The target was a helix-turn-helix transcriptional regulator from Mammaliicoccus, or possibly a single domain of that protein. The site was a largely helical surface, with hydrophobic side chains bordered by basic residues and short loops. The binder was a 120-residue nanobody (VHH), numbered sequentially along its chain rather than by an antibody scheme. All structures and outcomes below were computed from modelled complexes, and none was measured.

Target sequence: MYKLKRKKFLVKLVEIDLNGNSFSKLVPINRSYLSNILTGKAKPSELMVLKFAKVLKCDVNEIFEVFDESGE

Starting nanobody: QVQLQESGGGLVQAGGSLRLSCAASGSIRIILYMGWYRQAPGKQRELVAHSYRNFGPDYADSVKGRFTISRDNAKNTVYLQMNSLKPEDTAVYYCNALIFYRGGSYYDYWGQGTQVTVSS

Co-folded model of the target and the binder:
């Protein structure tokens, strides 16, 4: 499972001069789904995580953390 | 290095309105978000609203439709318009800002808090 590092993601957007609209078009990703990922309401797939990293030109581990929800 | 100054708290009757203000001063570079948390006695501090630099605002479900966050970037100031206030909104309201600095560092700042009391 993947969880967005919200603060690091926001920093990265500023560094490459993107906003929610421009980022969503580049992935591409639905704005509602992006908002849900930002707030932790949605768990992105590995494919989506790789798309984020590609647009942001960084490693996945810079902007996502891995966790195991099965262990509770 | 950064100070957040809240104002606008006070006592109000249920159904009333208040407008909170928070001004940031000091070493301000890029504000990634500004907003408000609140803490009632015996409860954990909870998010009320954030105004993001790069996204639309985020609200707690309990305040959606009643509270509105806005921002004056020229003054590094965030406002919270609180309408239709309920006794359950009684809390200390803390201003919060995330600021990004040269070299990749970022830091959360917190105000001292302002009391909001809603009487029935």
């Amino acid at each position: 499972m993947y969880k967005l590092k919200r603060k690091k993601f926001l920093v990265k957007l500023v560094e490459i001069d993107l906003n929610g609209n421009s980022f969503s078009k580049l992935v591409p990703i639905n704005r509602s789904y992006l908002s849900n990922i930002l707030t932790g309401k949605a768990k992105p797939s590995e494919l989506m995580v790789l798309k984020f990293a590609k647009v942001l030109k960084c490693d996945v581990n810079e902007i996502f953390e891995v966790f195991d929800e099965s262990g509770e | 290095q950064v100070q957040l100054q809240e104002s606008g708290g006070g006592l109000v009757q249920a159904g009333g309105s208040l407008r909170l203000s928070c001004a940031a001063s000091g070493s301000i570079r890029i504000i990634l978000y500004m907003g408000w948390y609140r803490q009632a006695p015996g409860k954990q501090r909870e998010l009320v609203a954030h105004s993001y630099r790069n996204f639309g605002p985020d609200y707690a479900d309990s305040v959606k439709g009643r509270f509105t966050i806005s921002r004056d970037n020229a003054k590094n100031t965030v406002y919270l318009q609180m309408n239709s206030l309920k006794p359950e909104d009684t809390a200390v309201y803390y201003c919060n800002a995330l600021i990004f600095y040269r070299g990749g560092s970022y830091y959360d700042y917190w105000g001292q808090g302002t009391q909001v009391t809603v009487s029935s």

In the starting model, binder L32 and Y33 of CDR1 and Y52 of CDR2 met target L10, while binder F55 lay among target F9, L10, L13, G20, L34 and L38. CDR3 covered target K7, K8, V11 and V14, with a salt bridge from binder D108 to K7. Each variant was made from, and compared with, the best design up to that point, called the parent sequence.

N54D, in CDR2, ranked higher and became the parent sequence. The asparagine had hydrogen-bonded to the backbone of target L18 and G20. The aspartate gave up those bonds, stayed against target N19, and bonded through its own backbone to target R31. Binder Y106 also traded contact with target K7 for a hydrogen bond to K8. A negative charge may suit the neighborhood of R31, although no salt bridge was seen.

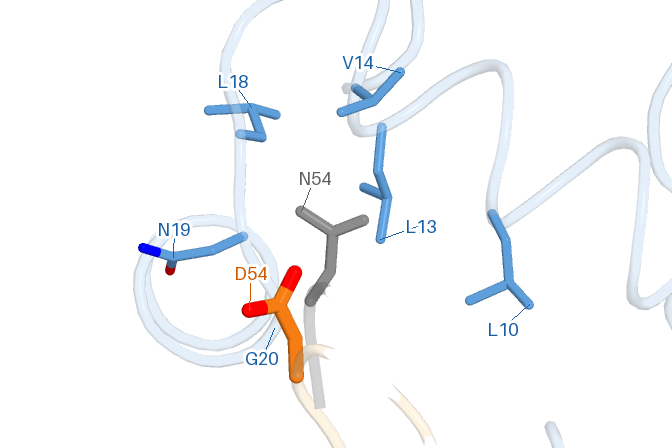
N54D beside target L18, N19 and G20, with the old side chain in gray, the new one in orange and target residues in blue. Each close-up shows one of several predicted models, with close polar atoms joined by dashes; the text follows the consensus of the predictions, so the two can differ.

D54I lowered predicted affinity. Isoleucine reached target L10 and L13 and restored the backbone bond with G20, but the bond to R31 was lost, as were the binder's Y106 bond to target K8 and Y52 packing against target R6. Added hydrophobic contact apparently could not make up for the aspartate.

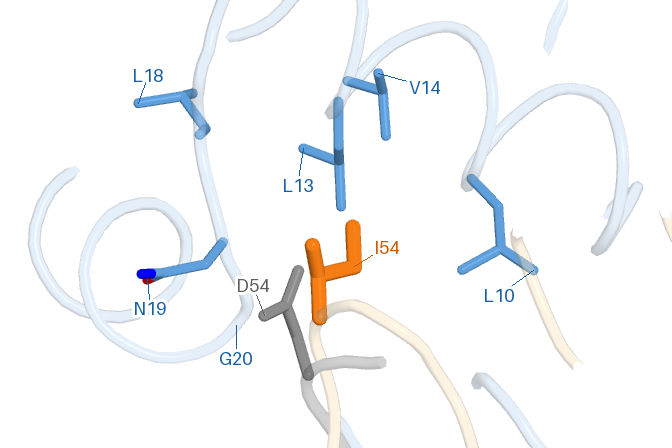
D54I with target L10, L13, N19 and G20.

D58E, in CDR2, left the ranking essentially unchanged and was not retained. Both acids formed a salt bridge with target R6 and rested against T39, suggesting that the position could accommodate an extra methylene group.

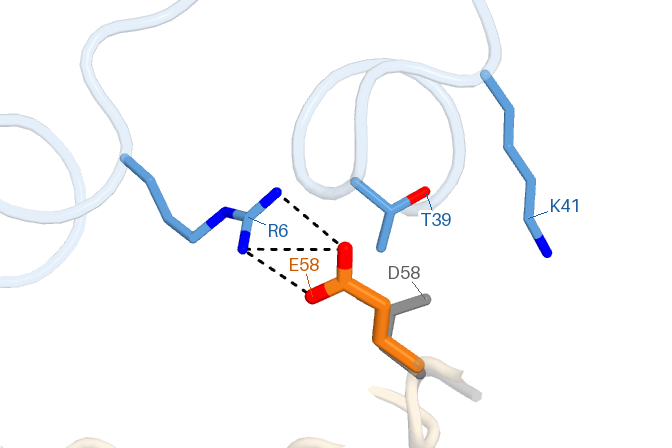
D58E with target R6, T39 and K41.

The CDR2 edit Y52W ranked far lower. In the parent sequence, the tyrosine hydrogen-bonded to target R6 and fitted against R6, L10 and L38. The variant could not be placed reliably on the target, so its contacts were unknown, but the larger indole may have been too bulky for this space.

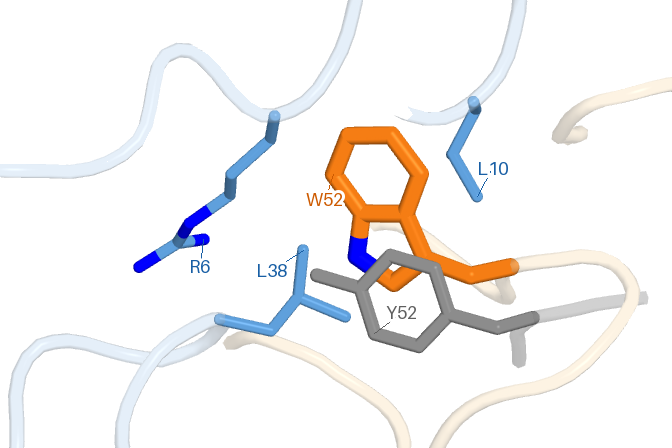
Y52W with target R6, L10 and L38.

L98I, in CDR3, was expected to reduce affinity sharply. Leucine had lain against target K7, whereas its isomer yielded no dependable model of the complex. Since the two are similarly hydrophobic, shape may have mattered, as isoleucine branches closer to the backbone.

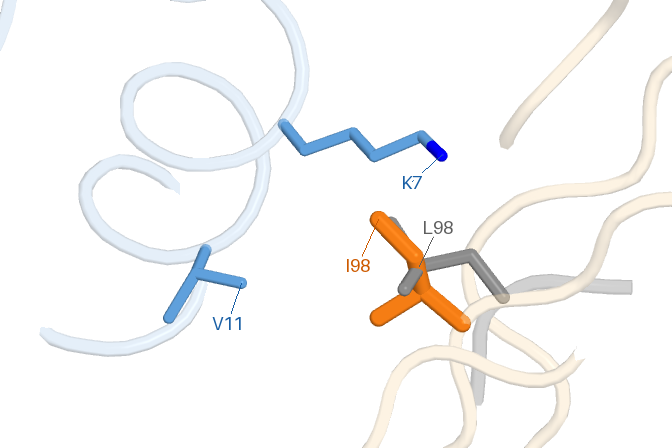
L98I with target K7 and V11.

Predicted affinity was also much lower for L32M+L98H. The edits replaced a CDR1 leucine touching target L10 and V11 with flexible methionine, and the leucine beside target K7 with a more polar ring. The binding mode was uncertain, and the loss could not be assigned to either edit.

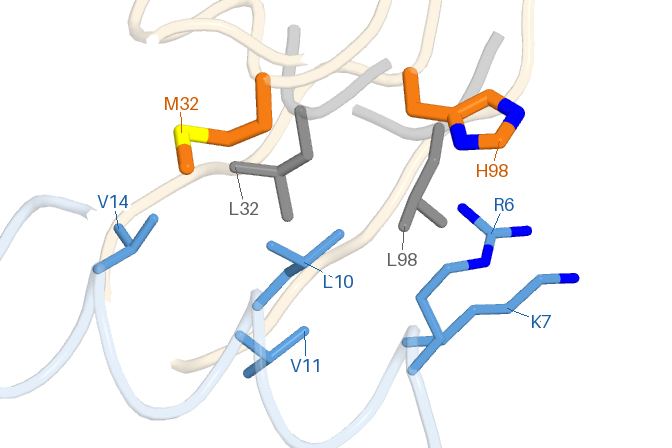
L32M+L98H with target K7, L10, V11 and V14.

L98E ranked far below the parent sequence. Glutamate might have paired with target K7, but no credible bound arrangement emerged. One interpretation was that position 98 served to cover the hydrocarbon part of the lysine, whose charge already had a partner in binder D108.

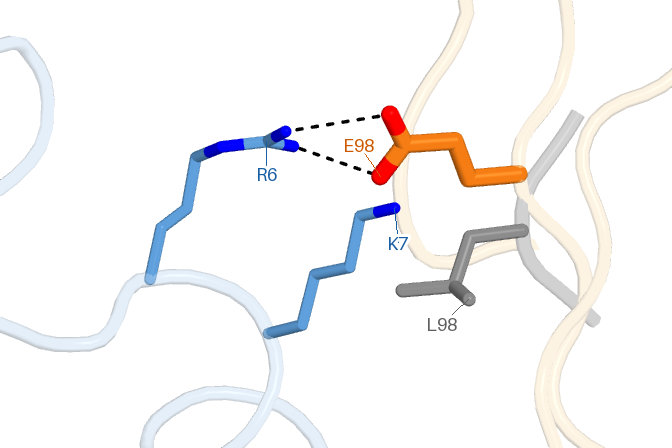
L98E with target R6 and K7.

With F55W, in CDR2, predicted affinity was lower. Tryptophan kept the phenylalanine's contacts with target F9, L10, G20, L34 and L38, but lost L13 and touched R31 instead, while binder Y33 picked up target K7. The larger ring probably fitted this hydrophobic pocket less well.

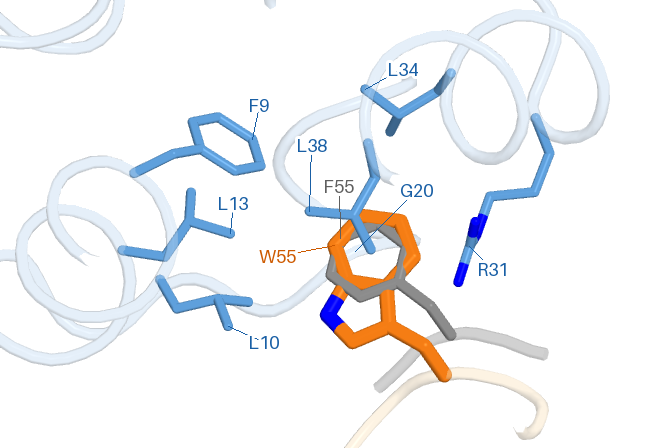
F55W with target F9, L10, L13, G20, R31, L34 and L38.

I30M+L98T was expected to reduce affinity greatly. Binder I30, in CDR1, had only grazed target V14, and L98 had covered target K7. The variant's position on the target was unresolved. Threonine shares the branching near the backbone of the poorly ranked isoleucine at 98, but an effect of I30M could not be excluded.

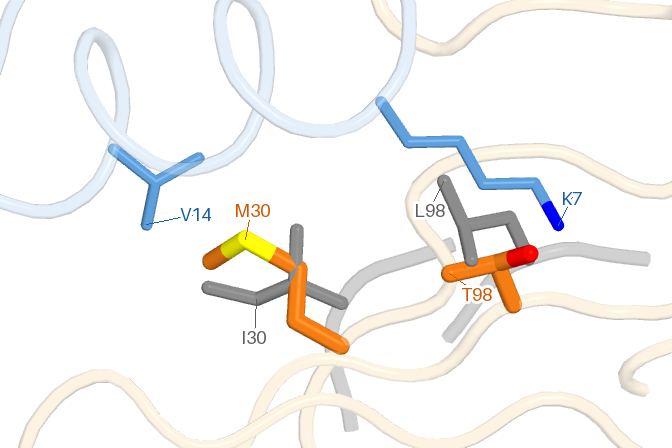
I30M+L98T with target K7 and V14.

L98F ranked higher and was carried forward in the new parent sequence. Phenylalanine preserved the contact with target K7 and extended to V11, and binder H50 gained a hydrogen bond to target R6. A broad, nonpolar ring plausibly covered the lysine stem and nearby valine more fully than leucine had.

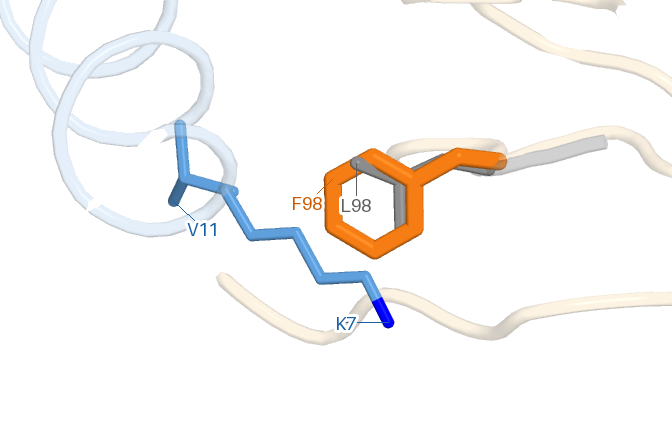
L98F with target K7 and V11.

For Y52L, predicted affinity was much lower. Leucine still touched target R6 but lacked the tyrosine's hydrogen bond to it and no longer reached L10 or L38. Taken with Y52W, this suggested a need for tyrosine's particular combination of ring size and hydroxyl group.

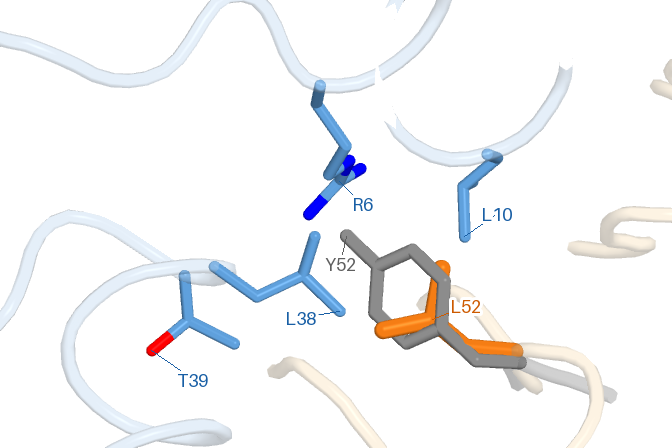
Y52L with target R6, L10, L38 and T39.

F98P ranked far lower. Proline remained against target K7 but lost V11, and the changes spread beyond CDR3. Binder F55 exchanged target L13 for S35, D54 exchanged contact with target N19 for a bond to the G20 backbone, and I30 met target V14. Proline's short reach and constrained backbone may both have disturbed the fit.

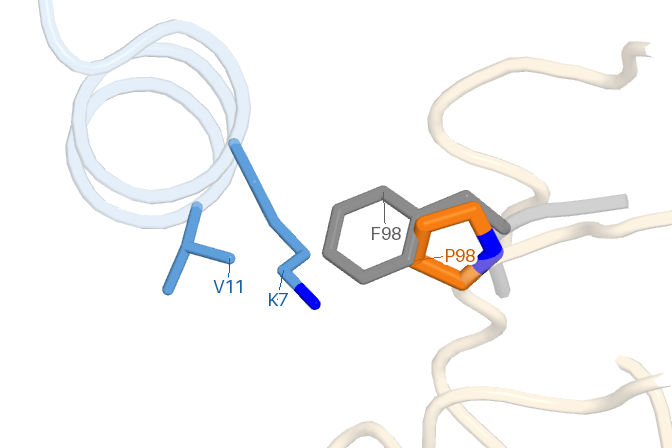
F98P with target K7 and V11.

F98S was likewise expected to reduce affinity substantially. Serine made only marginal contact with target K7 and none with V11. Binder L32 lost target V11, Y33 lost target L10, and H50 lost its bond to target R6, although I30 and Y106 gained contact with target V14 and K7, respectively. A large side chain at 98 thus seemed to support the surrounding interface as well.

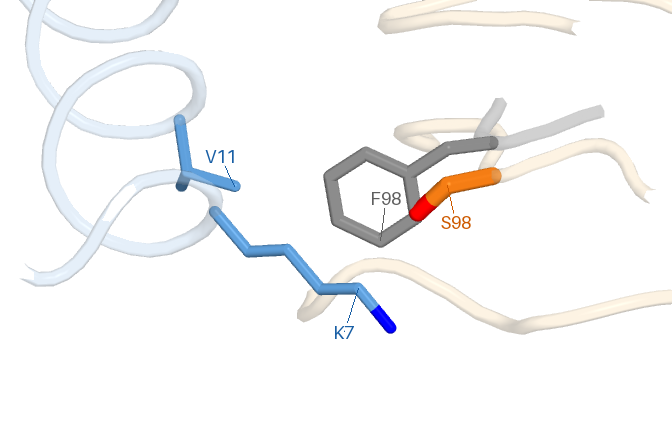
F98S with target K7 and V11.

D58S caused a large fall in predicted affinity. Serine kept the contact with target T39 but could not form the salt bridge with R6, and binder F100 lost contact with target E15. Because glutamate had been tolerated, the negative charge appeared to be the important feature here.

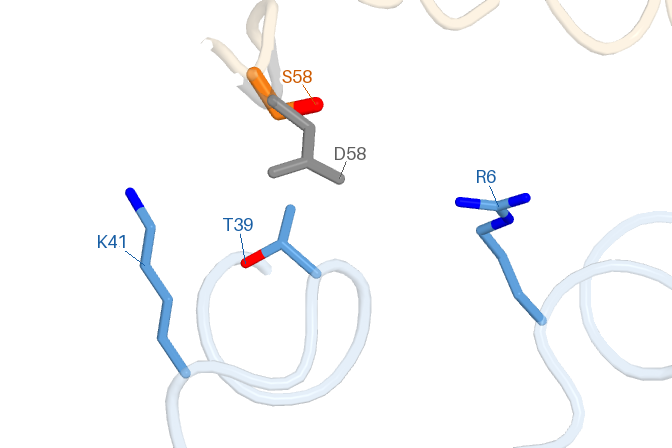
D58S with target R6, T39 and K41.

I30F ranked lower. The ring turned a glancing contact with target V14 into a fuller one, but binder Y106 lost its hydrogen bond to target K8. That loss may have outweighed the added packing, although the contacts did not show how the two changes were linked.

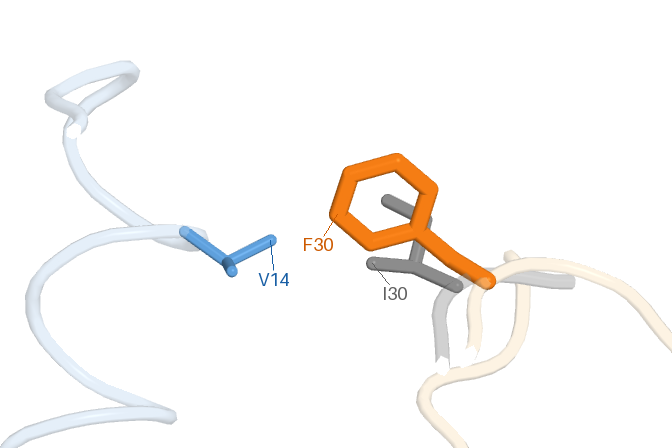
I30F with target V14.

D54N, which restored the starting residue, gave much lower predicted affinity. Asparagine stayed against target N19, but a backbone bond with G20 again replaced the bond to R31, while binder L32 gained target V14. As the two side chains are nearly the same size, the result supported a preference for the charge of aspartate, now with F98 present.

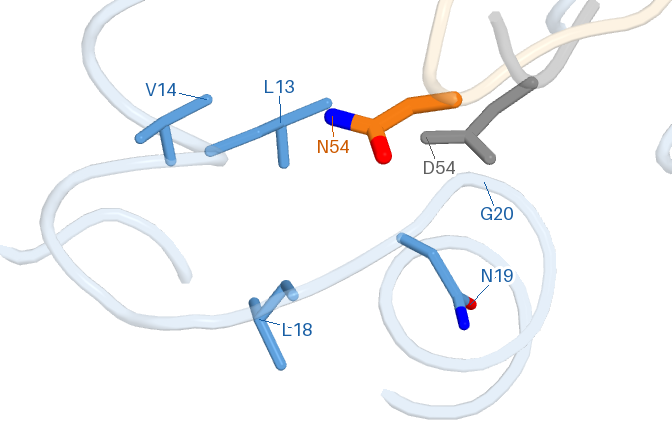
D54N with target L18, N19 and G20.

D58E+F100Y was expected to enhance affinity and was retained. Binder E58 kept the salt bridge with target R6 and the contact with T39. In CDR3, Y100 lay against target V11, V14 and E15, as phenylalanine had, and binder I30 settled against V14. The neutral result for D58E on an earlier parent sequence hinted at a contribution from F100Y, but that edit was never tested alone, and the nearly unchanged contacts did not clearly explain the gain.

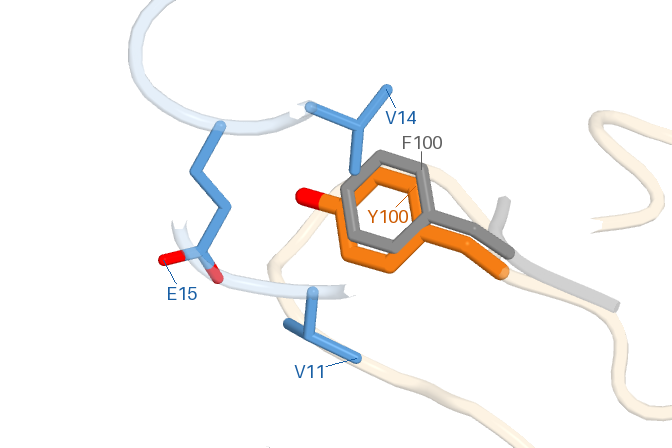
F100Y with target V11, V14 and E15.

The best design overall was N54D+D58E+L98F+F100Y. It ranked far higher than the starting nanobody, and its interface was predicted with moderate confidence.

Final nanobody: QVQLQESGGGLVQAGGSLRLSCAASGSIRIILYMGWYRQAPGKQRELVAHSYRDFGPEYADSVKGRFTISRDNAKNTVYLQMNSLKPEDTAVYYCNAFIYYRGGSYYDYWGQGTQVTVSS

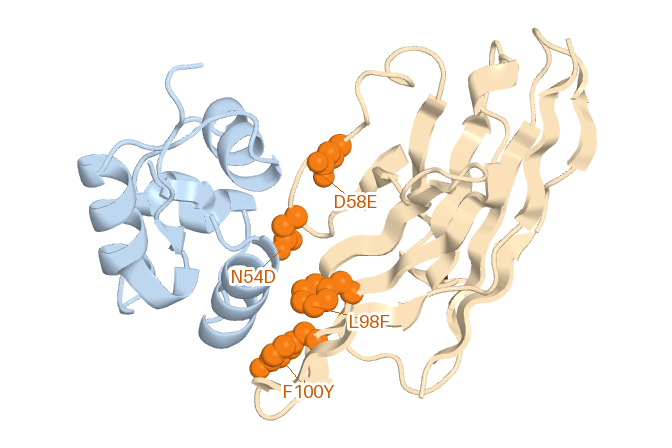
The final complex, with the target in pale blue, the binder in pale orange and side chains that differ from the start as orange spheres.

Overall, the predictions favored closely fitted aromatic side chains on the target's hydrophobic surface, with acids near its arginines. The preferred binder residues were phenylalanine at 55 in the pocket around target L10, L13 and L38, tyrosine at 52 bridging target R6, L10 and L38, and phenylalanine at 98 across target K7 and V11. Position 54 favored aspartate near target R31, and position 58 favored either acid opposite target R6. Tyrosine at 100 was favored in combination with E58. Binder L32, Y33, Y106 and D108 completed the interface, but none was varied alone. The predictions disfavored tryptophan at 52 or 55, leucine at 52, phenylalanine at 30, loss of the negative charge at 54 or 58, and small, polar or β-branched residues or proline at 98.